# Reading a Two-Helix Binder Against a MerR-Family Regulator

The target is a DNA-binding transcriptional regulator of the MerR family from Streptomyces murinus, and the sequence shown may be only one domain of it. The chemical problem is a mixed surface: greasy side chains lie among acidic and basic ones on the target's helices, and a proline-rich loop runs alongside. A binder must cover the greasy parts, answer the charges, and find hydrogen-bonding partners along the loop. Every structure and every binding effect below is computed, not measured; plausible as they are, they remain predictions.

Target sequence: MNDCPLPTLIPAPLAAQEAGVVPATIRKWVQLGHLHPAGKSGRAHLFRLEDVFRAERATRRPAERSAR

Starting binder, a 90-residue minibinder: PSSEELELLLRKIRFIKRISEQNPDFDEKAMESLVKSIESSIKSMNIDDFDEILKELKKLARETSGEVREIFLSLIDLVEKELKKKKKQQ

Here is the predicted structure of the unmutated complex.
């Protein structure tokens, strides 16, 4: 088994900030299966930074991805 | 697929600067893991993407100081070394 770096885990408010969306959108992505929690800090779910960016890209309209 | 990987890498690099400015207490181990992930991505990236990566890293290095700047300078060093290595393989 290979040594993997620990994932960078962030809470939902930071995830929303980095994805450029409101926190409700993060919850929607989780409900729709575009994003999965990767950990917890107390009762708060944490997300992999990389997963947040991939979810944003996957839900962005194709023309917007190309233009940005 | 390479444009997606390049975009992801650049967003991770930009995140270093943003989080250092907004939350100086951000988990140091998480930061180490992020930097290692970026280094691994650089080593596996297509040589064609290196100019854009270098441009962004140099911009961020100019915009930062202290330990955060040292991170970007170290990543610039890595990209330049990988560029020379990959050019020899061509």
């Amino acid at each position: 088994m290979n040594d993997c770096p620990l994932p960078t885990l962030i809470p939902a408010p930071l995830a929303a900030q980095e994805a450029g969306v409101v926190p409700a959108t993060i919850r929607k992505w989780v409900q729709l299966g575009h994003l999965h929690p990767a950990g917890k800090s107390g009762r708060a779910h944490l997300f992999r930074l990389e997963d947040v960016f991939r979810a944003e890209r996957a839900t962005r309209r194709p023309a917007e991805r190309s233009a940005r | 697929p390479s444009s997606e990987e390049l975009e992801l890498l650049l967003r991770k690099i930009r995140f270093i600067k943003r989080i250092s400015e907004q939350n100086p207490d951000f988990d140091e181990k998480a930061m180490e893991s992020l930097v290692k992930s970026i280094e691994s991505s650089i080593k596996s990236m297509n040589i064609d993407d290196f100019d854009e990566i270098l441009k962004e890293l140099k911009k961020l290095a100019r915009e930062t100081s202290g330990e955060v700047r040292e991170i970007f300078l170290s990543l610039i060093d890595l990209v330049e070394k990988e560029l020379k290595k990959k050019k020899k393989q061509q």

In the starting model, the binder's helix 1 lies against the target's helices. L8 and F15 cover greasy ground around the target's L14, L49 and F53, while E4, E7, R11 and R18 pair with charged residues. Helix 2 meets the loop, where A30 and S33 hydrogen-bond to T8 and L6. Each mutant is compared with the template, the best design so far.

## Mutant 1: A30S

What is modeled here is A30S, at the start of the binder's helix 2, and it is predicted to leave binding to the target essentially unaffected. In the template, A30 makes a hydrogen bond from its backbone to the target's T8. With S30, only a marginal contact with T8 remains. Serine is small, like alanine, so this replacement probably changes little at the surface. The template stays as it is.

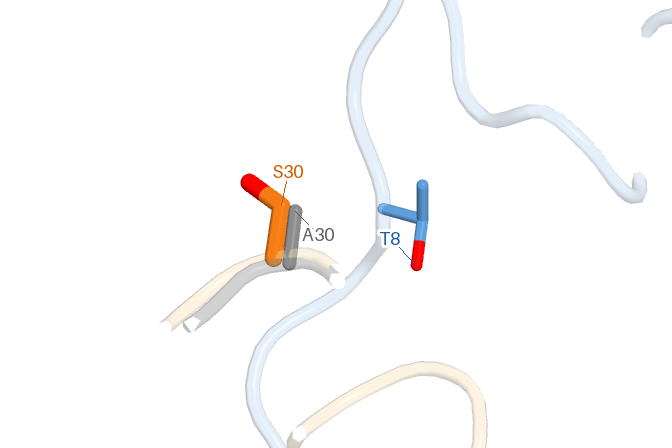
A30S beside the target's T8, with the old side chain in gray, the new one in orange and the target in blue. Each close-up shows one of several predicted models, with close polar atoms joined by dashes; the text goes by what most predictions agree on, which may be fewer bonds.

## Mutant 2: R18Q

The R18Q variant is predicted to engage the target far less strongly than the template does. R18, in the later half of helix 1, packs against the target's E18 and forms a salt bridge with it. The mutant's pose is too uncertain for its contacts to be read. Glutamine is polar but uncharged, so losing the charge pairing with E18 is a likely reason for the drop. R18 is kept.

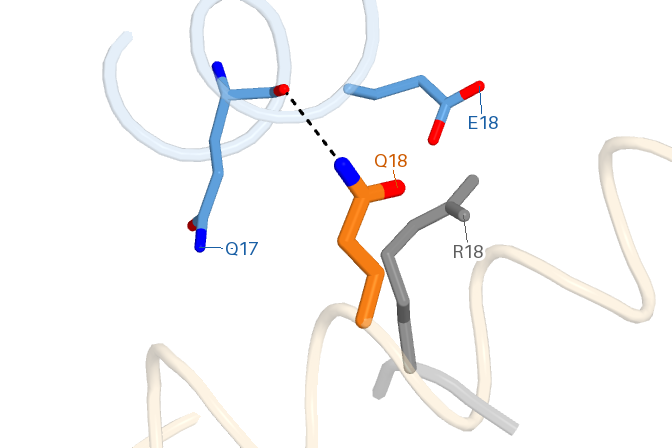
R18Q, with the target's Q17 and E18.

## Mutant 3: K12A

The modeled complex suggests that K12A, mid-helix 1, loosens binding to the target relative to the template, by a clear margin. K12 lies against the target's F53. The model does not place A12 reliably, so no new contact can be described. Alanine is much shorter and uncharged, and it probably covers less of this surface. K12 stays in the template.

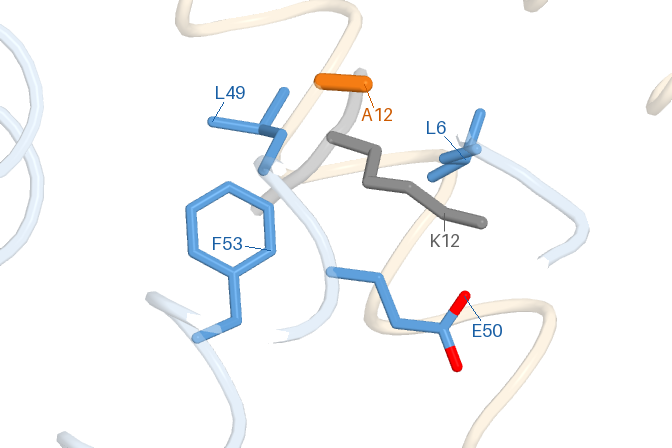
K12A, with the target's L6, L49, E50 and F53.

## Mutant 4: E7D, R11F, S37E, S40Y

The predicted affinity of this four-replacement variant, set against the template, comes out ahead. On helix 1, E7 bridges to the target's R57 and R60 but sits near the like-charged E56; D7 keeps only R57. R11 has mixed polar and charged contacts, including a salt bridge with E56, whereas F11 packs on L49 and F53. On helix 2, S37 and S40 have no steady contact. E37 now reaches P5, P7 and T8, though near the like-charged E50, and Y40 covers P5.

There are losses too: E5 gives up its salt bridge with R54, and S33 its packing on L6. An aromatic ring at 11 plausibly suits the greasy L49 and F53, but the four arrive together and none can take the credit alone. All four are carried forward.

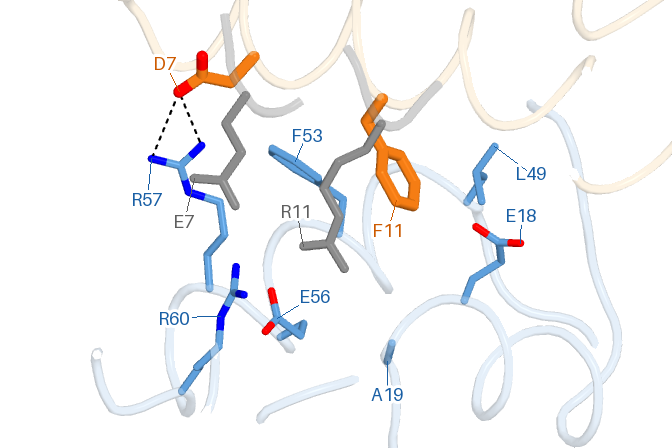
R11F and E7D, with the target's E18, A19, L49, F53, E56, R57 and R60.

## Mutant 5: D7I, L8K, N23L, Y40E

Relative to the new template, this combination is predicted to weaken the association with the target severely. In the template, D7 bridges to the target's R57, L8 packs on E50 and F53, N23 (in the loop between the helices) hydrogen-bonds to Q17, and Y40 packs on P5. The mutant's pose is too unsure to show what replaces these. Isoleucine has no charge to offer R57, which may be part of the loss, but the replacements cannot be separated. None is kept.

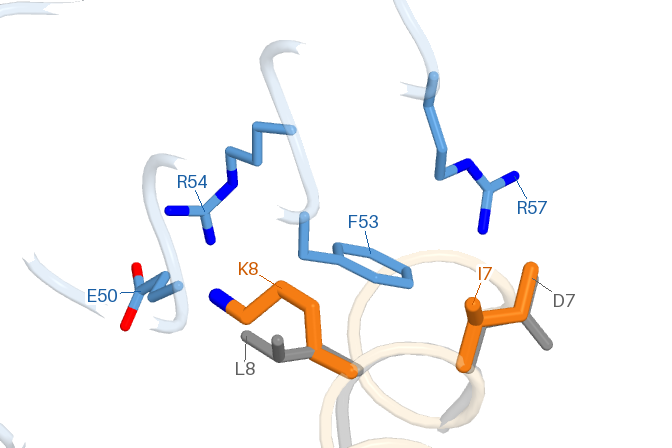
L8K and D7I laid onto the earlier pose, with the target's E50, F53, R54 and R57.

## Mutant 6: F11H

What is modeled in this case is F11H, on helix 1, and it appears to impair predicted binding to the target badly. F11 packs on the target's L49 and F53. H11 keeps F53 and gains a hydrogen bond to E18, but loses L49; nearby, F15 also lets go of L14. Histidine is smaller and more polar than phenylalanine, so it is probably a poorer cover for greasy L49. F11 stays.

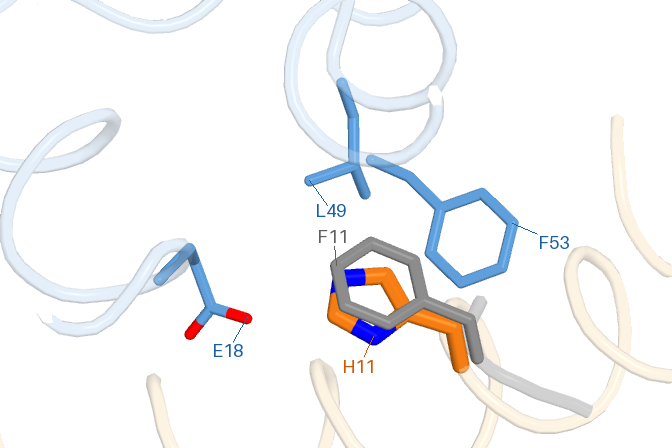
F11H, with the target's E18, L49 and F53.

## Mutant 7: F11V, Q22R, E37M, K43Q

The variant carrying these four replacements is predicted to engage the target far less strongly than the template does. The template's F11 packs on L49 and F53, Q22 hydrogen-bonds to the target's Q17, and E37 touches P5 and P7 while hydrogen-bonding to T8. K43 has no steady contact. The mutant's own contacts cannot be read with confidence. Methionine cannot match glutamate's hydrogen bonding to T8, a possible contributor, though the combination hides each share. The template is unchanged.

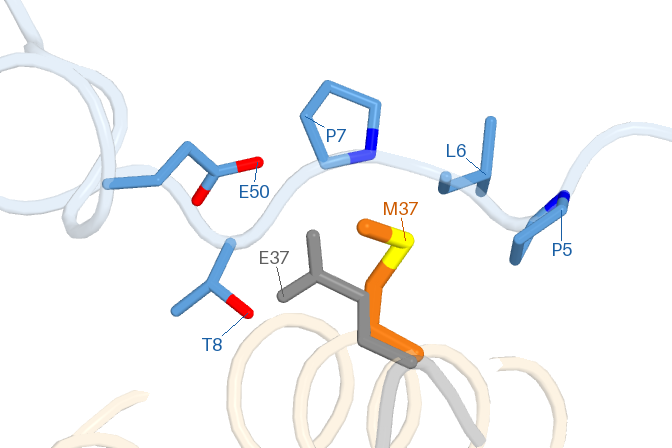
E37M, with the target's P5, L6, P7, T8 and E50.

## Mutant 8: L8M, F11L, K12R, F15R

The modeled complex suggests that these four helix 1 replacements, versus the template, greatly loosen binding to the target. L8, F11 and F15 together cover the target's L14, L49 and F53, while K12 grazes L49 and E50. The new side chains have no dependable placement. F15R puts a charge where a greasy ring had met L14 and L49, a plausible source of trouble, but it is not tested alone here. All four original residues remain.

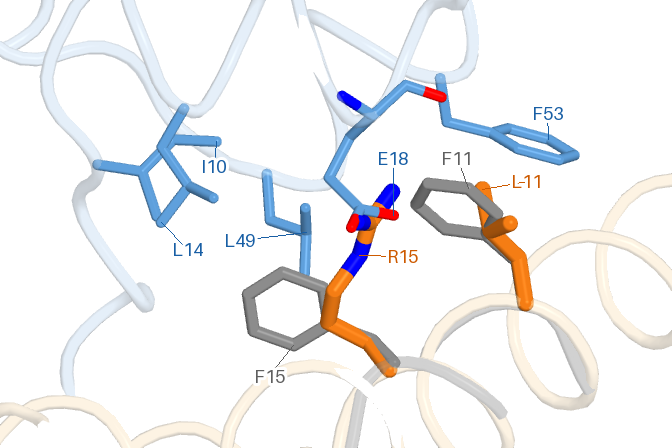
F15R and F11L laid onto the earlier pose, with the target's I10, L14, E18, L49 and F53.

## Mutant 9: R18N, Q22Y, L34W, K36W

The predicted affinity of this variant, set against the template, comes out far behind. N18 exchanges the salt bridge with the target's E18 for hydrogen bonds to Q17 and E18. Y22 leaves Q17 for P11 and L14. On helix 2, W34 moves from T8 to L49, and W36 has no steady contact. The whole pose shifts, and E37 loses P7. Two added tryptophans bring considerable bulk, which may help push the binder out of place, but no single replacement can be blamed. The template stands.

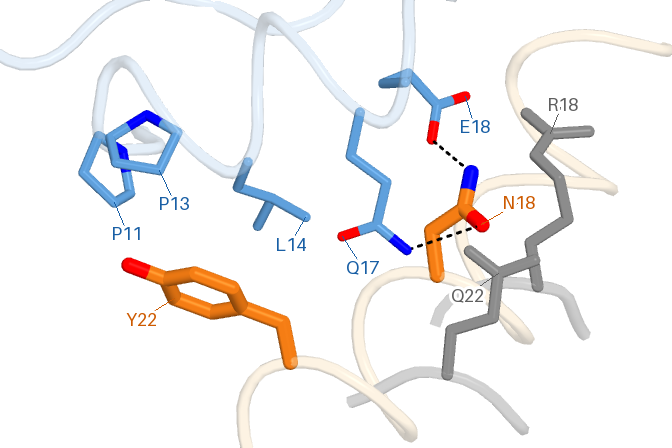
R18N and Q22Y, with the target's P11, P13, L14, Q17 and E18.

## Mutant 10: F15V

Relative to the template, F15V on helix 1 is predicted not to alter the association with the target noticeably. F15 packs on the target's L14, E18 and L49. V15 keeps E18 and L49 but gives up L14, while S33 gains a hydrogen bond to T8. Valine is smaller yet still greasy, which probably explains why the change is tolerated. With no clear gain, F15 is retained.

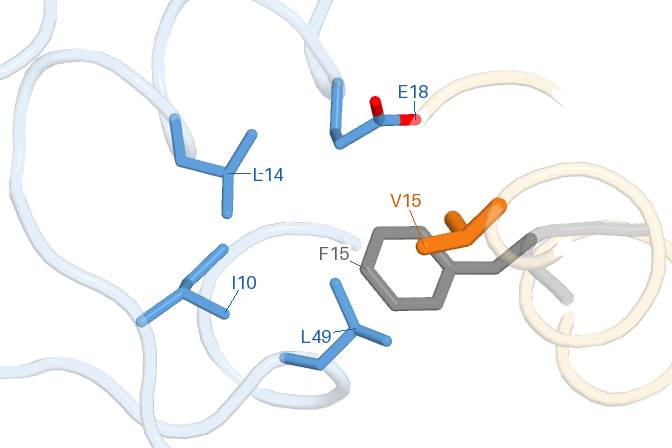
F15V, with the target's I10, L14, E18 and L49.

## Mutant 11: L8Y

What is modeled here is L8Y, near the start of helix 1, and it appears to leave predicted binding to the target about the same. L8 packs on E50 and F53. Y8 keeps both, adds L49, and hydrogen-bonds to the backbone of E50, while E37 loses its packing on P7. The local gain and the distant loss may roughly cancel. L8 stays.

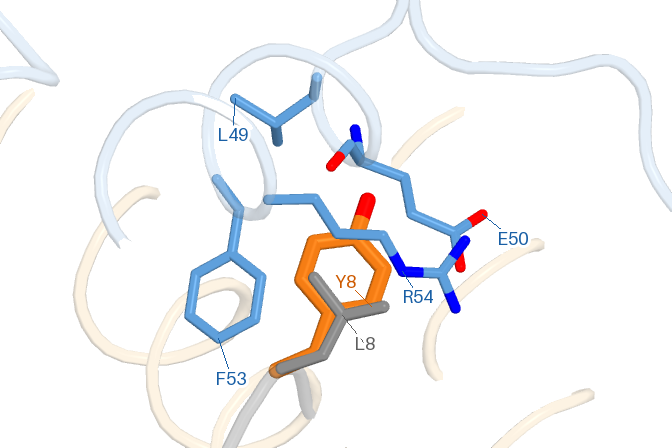
L8Y, with the target's L49, E50, F53 and R54.

## Mutant 12: L8P

The L8P variant is predicted to engage the target far less strongly than the template does. The direct contacts barely explain this: P8 still packs on E50 and F53, and K12 even gains E50, although E4 loses its salt bridge with R54. The likelier cause is the binder's own fold, since proline tends to disrupt a helix when placed within one. L8 is kept.

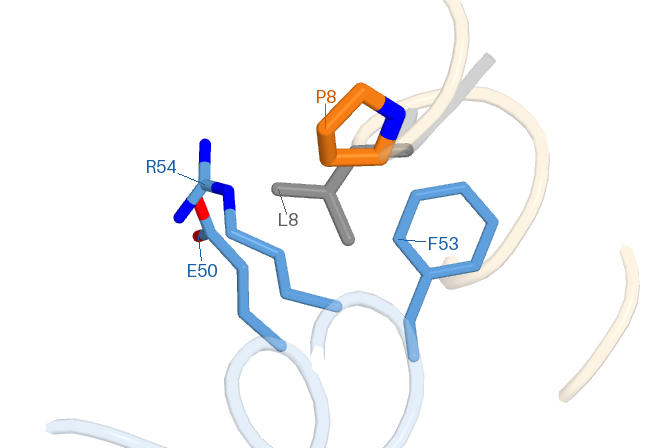
L8P, with the target's E50, F53 and R54.

## Mutant 13: L34W

The modeled complex suggests that L34W, on helix 2, loosens binding to the target greatly compared with the template. L34 packs on the target's T8 and hydrogen-bonds to it through its own backbone. W34 still packs on T8, but that hydrogen bond is gone, and E37 loses P7. Tryptophan is much larger than leucine and probably crowds this contact with the loop. L34 remains.

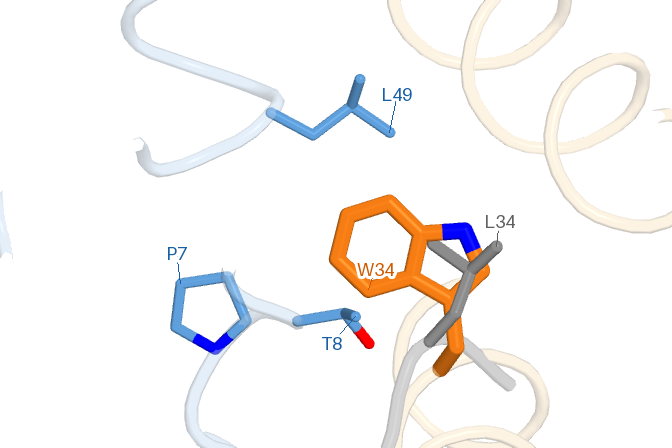
L34W, with the target's P7, T8 and L49.

## Mutant 14: F11W

The predicted affinity of the F11W variant, set against the template, comes out behind, by a plain margin. Yet W11 keeps F11's packing on L49 and F53 and adds E18, so the contacts do not explain the result. Tryptophan's extra bulk may carry a cost that a list of contacts does not show. F11 stays in the template.

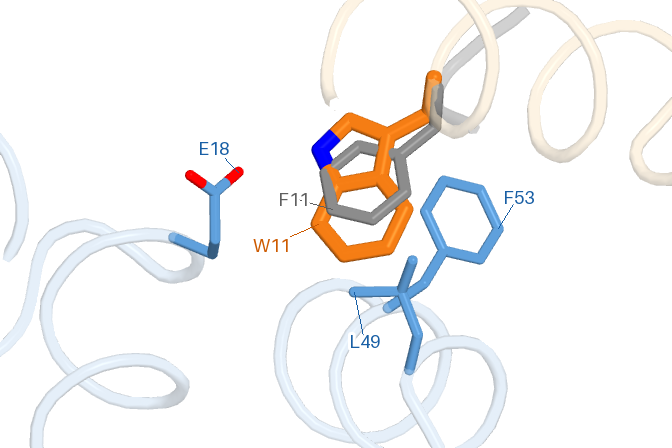
F11W, with the target's E18, L49 and F53.

## Mutant 15: F15I, A30S, E37S, K43R

Relative to the template, this combination is predicted to weaken the association with the target severely. I15 keeps all of F15's contacts and adds the target's I10. S30 is as marginal against T8 as A30 was, and position 43 makes no steady contact either way. The visible loss is at 37, where S37 touches nothing that E37 did. Serine is probably too short to reach P5, P7 and T8, though the set does not isolate it. Nothing is carried forward.

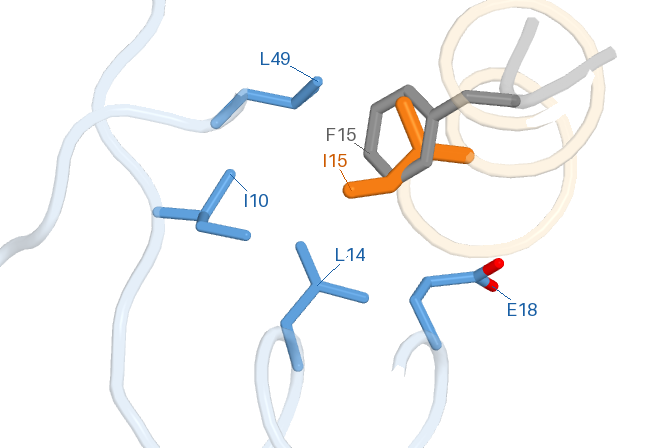
F15I, with the target's I10, L14, E18 and L49.

## Mutant 16: S33N

What is modeled in this case is S33N, on helix 2, and it appears to enhance predicted binding to the target. S33 hydrogen-bonds to the backbone of the target's L6. N33 keeps that bond and adds one to T8. Asparagine is longer than serine and has an amide, which plausibly lets it serve both partners. As the only replacement here, it accounts for the gain, and N33 joins the template.

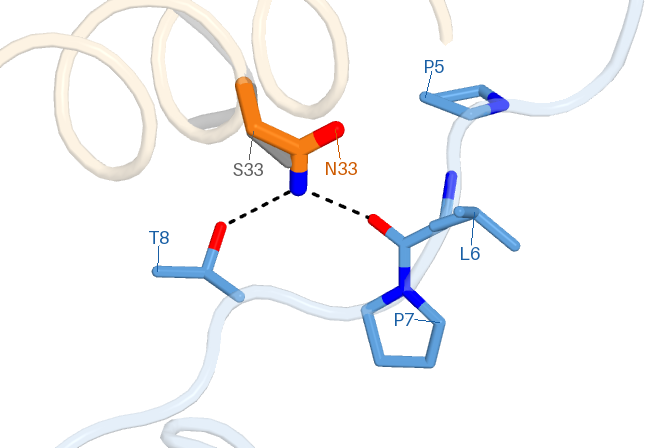
S33N, with the target's P5, L6, P7 and T8.

## Mutant 17: D7Q, F11L, F15L, E37D

The variant with these four replacements is predicted to engage the target far less strongly than the updated template does. Q7 keeps F53 but loses the salt bridge with R57, and E4 turns from R54 to R57. L11 trades F53 for E18, and L15 drops E18. D37 keeps P5 but loses P7 and T8, while N33 also loses T8. Aspartate is shorter than glutamate, which may explain its reduced reach, but the overall loss is shared among four changes. The template is unchanged.

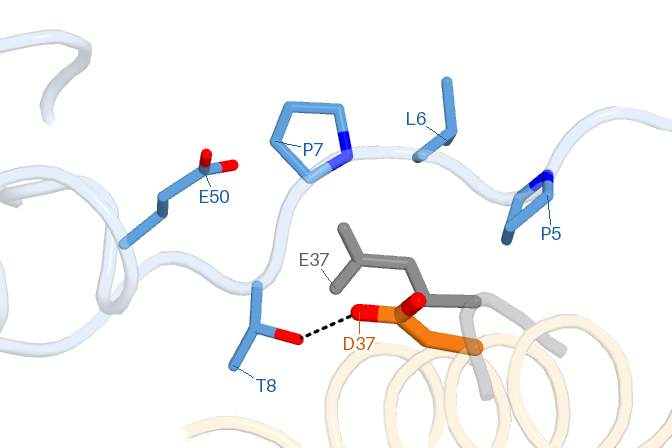
E37D, with the target's P5, L6, P7, T8 and E50.

## Mutant 18: L34W, E37L, Y40I, K43N

The modeled complex suggests that these four helix 2 replacements, versus the template, loosen binding to the target greatly. In the template, L34 and E37 both engage T8, E37 also packs on P5 and P7, and Y40 covers C4 and P5; K43 has no steady contact. The mutant's contacts are too uncertain to describe. L34W alone was already predicted to be very harmful on the earlier template, so it probably contributes here. None of the four is adopted.

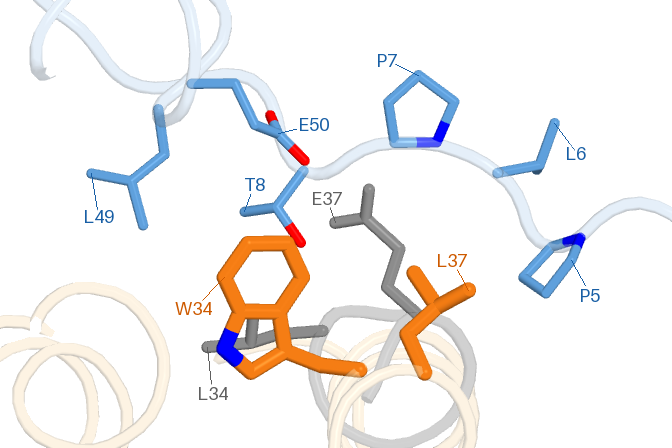
E37L and L34W, with the target's P5, L6, P7, T8, L49 and E50.

## The best design

The best design is the start plus E7D, R11F, S37E, S40Y and S33N, and its predicted binding is far stronger than the starting design's.

Final binder: PSSEELDLLLFKIRFIKRISEQNPDFDEKAMENLVKEIEYSIKSMNIDDFDEILKELKKLARETSGEVREIFLSLIDLVEKELKKKKKQQ

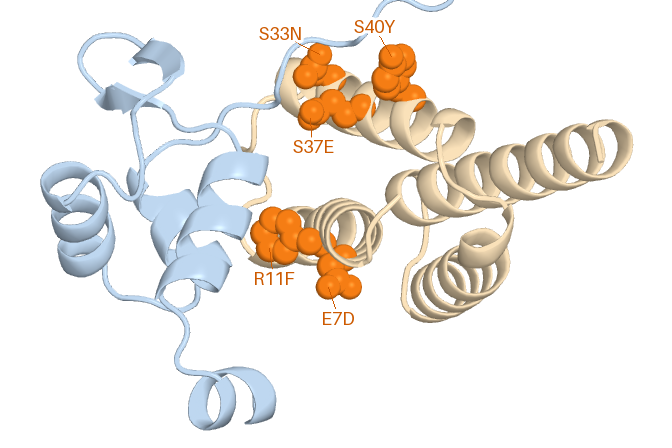
The whole final complex, with the target in pale blue, the binder in pale orange, and the side chains that differ from the start as orange spheres.

## What this target wants from a binder

The predictions favor a greasy strip on helix 1 facing the target's L14, L49 and F53. Position 11 has the clearest preference: phenylalanine outranks both histidine and tryptophan in single replacements. Position 15 needs greasy cover but tolerates valine, and position 8 accepts leucine or tyrosine but not proline.

Around that strip, charge should be matched. R18 opposite the target's E18 is strongly supported, since glutamine alone is far worse. K12 also earns its place over alanine, and in the final model it bridges to E50. D7 opposite R57 and E4 opposite R54 look sensible, but D7 was changed only in combinations and E4 never.

On helix 2, the loop favors side chains that can hydrogen-bond. N33, which reaches L6 and T8, has the firmest support. L34 should not become tryptophan. E37 and Y40 suit the stretch from C4 to T8 in the model, and every set that altered E37 fared far worse, but always with other changes alongside, so their individual worth remains unproven. The same caution covers Q22 and N23, which meet the target's Q17.

What to avoid, then, is a helix-breaking residue within helix 1, extra bulk at 11 or 34, and the loss of a charge that answers one on the target. A longer list of contacts is not enough by itself: F11W gains a contact and is still predicted to bind less well.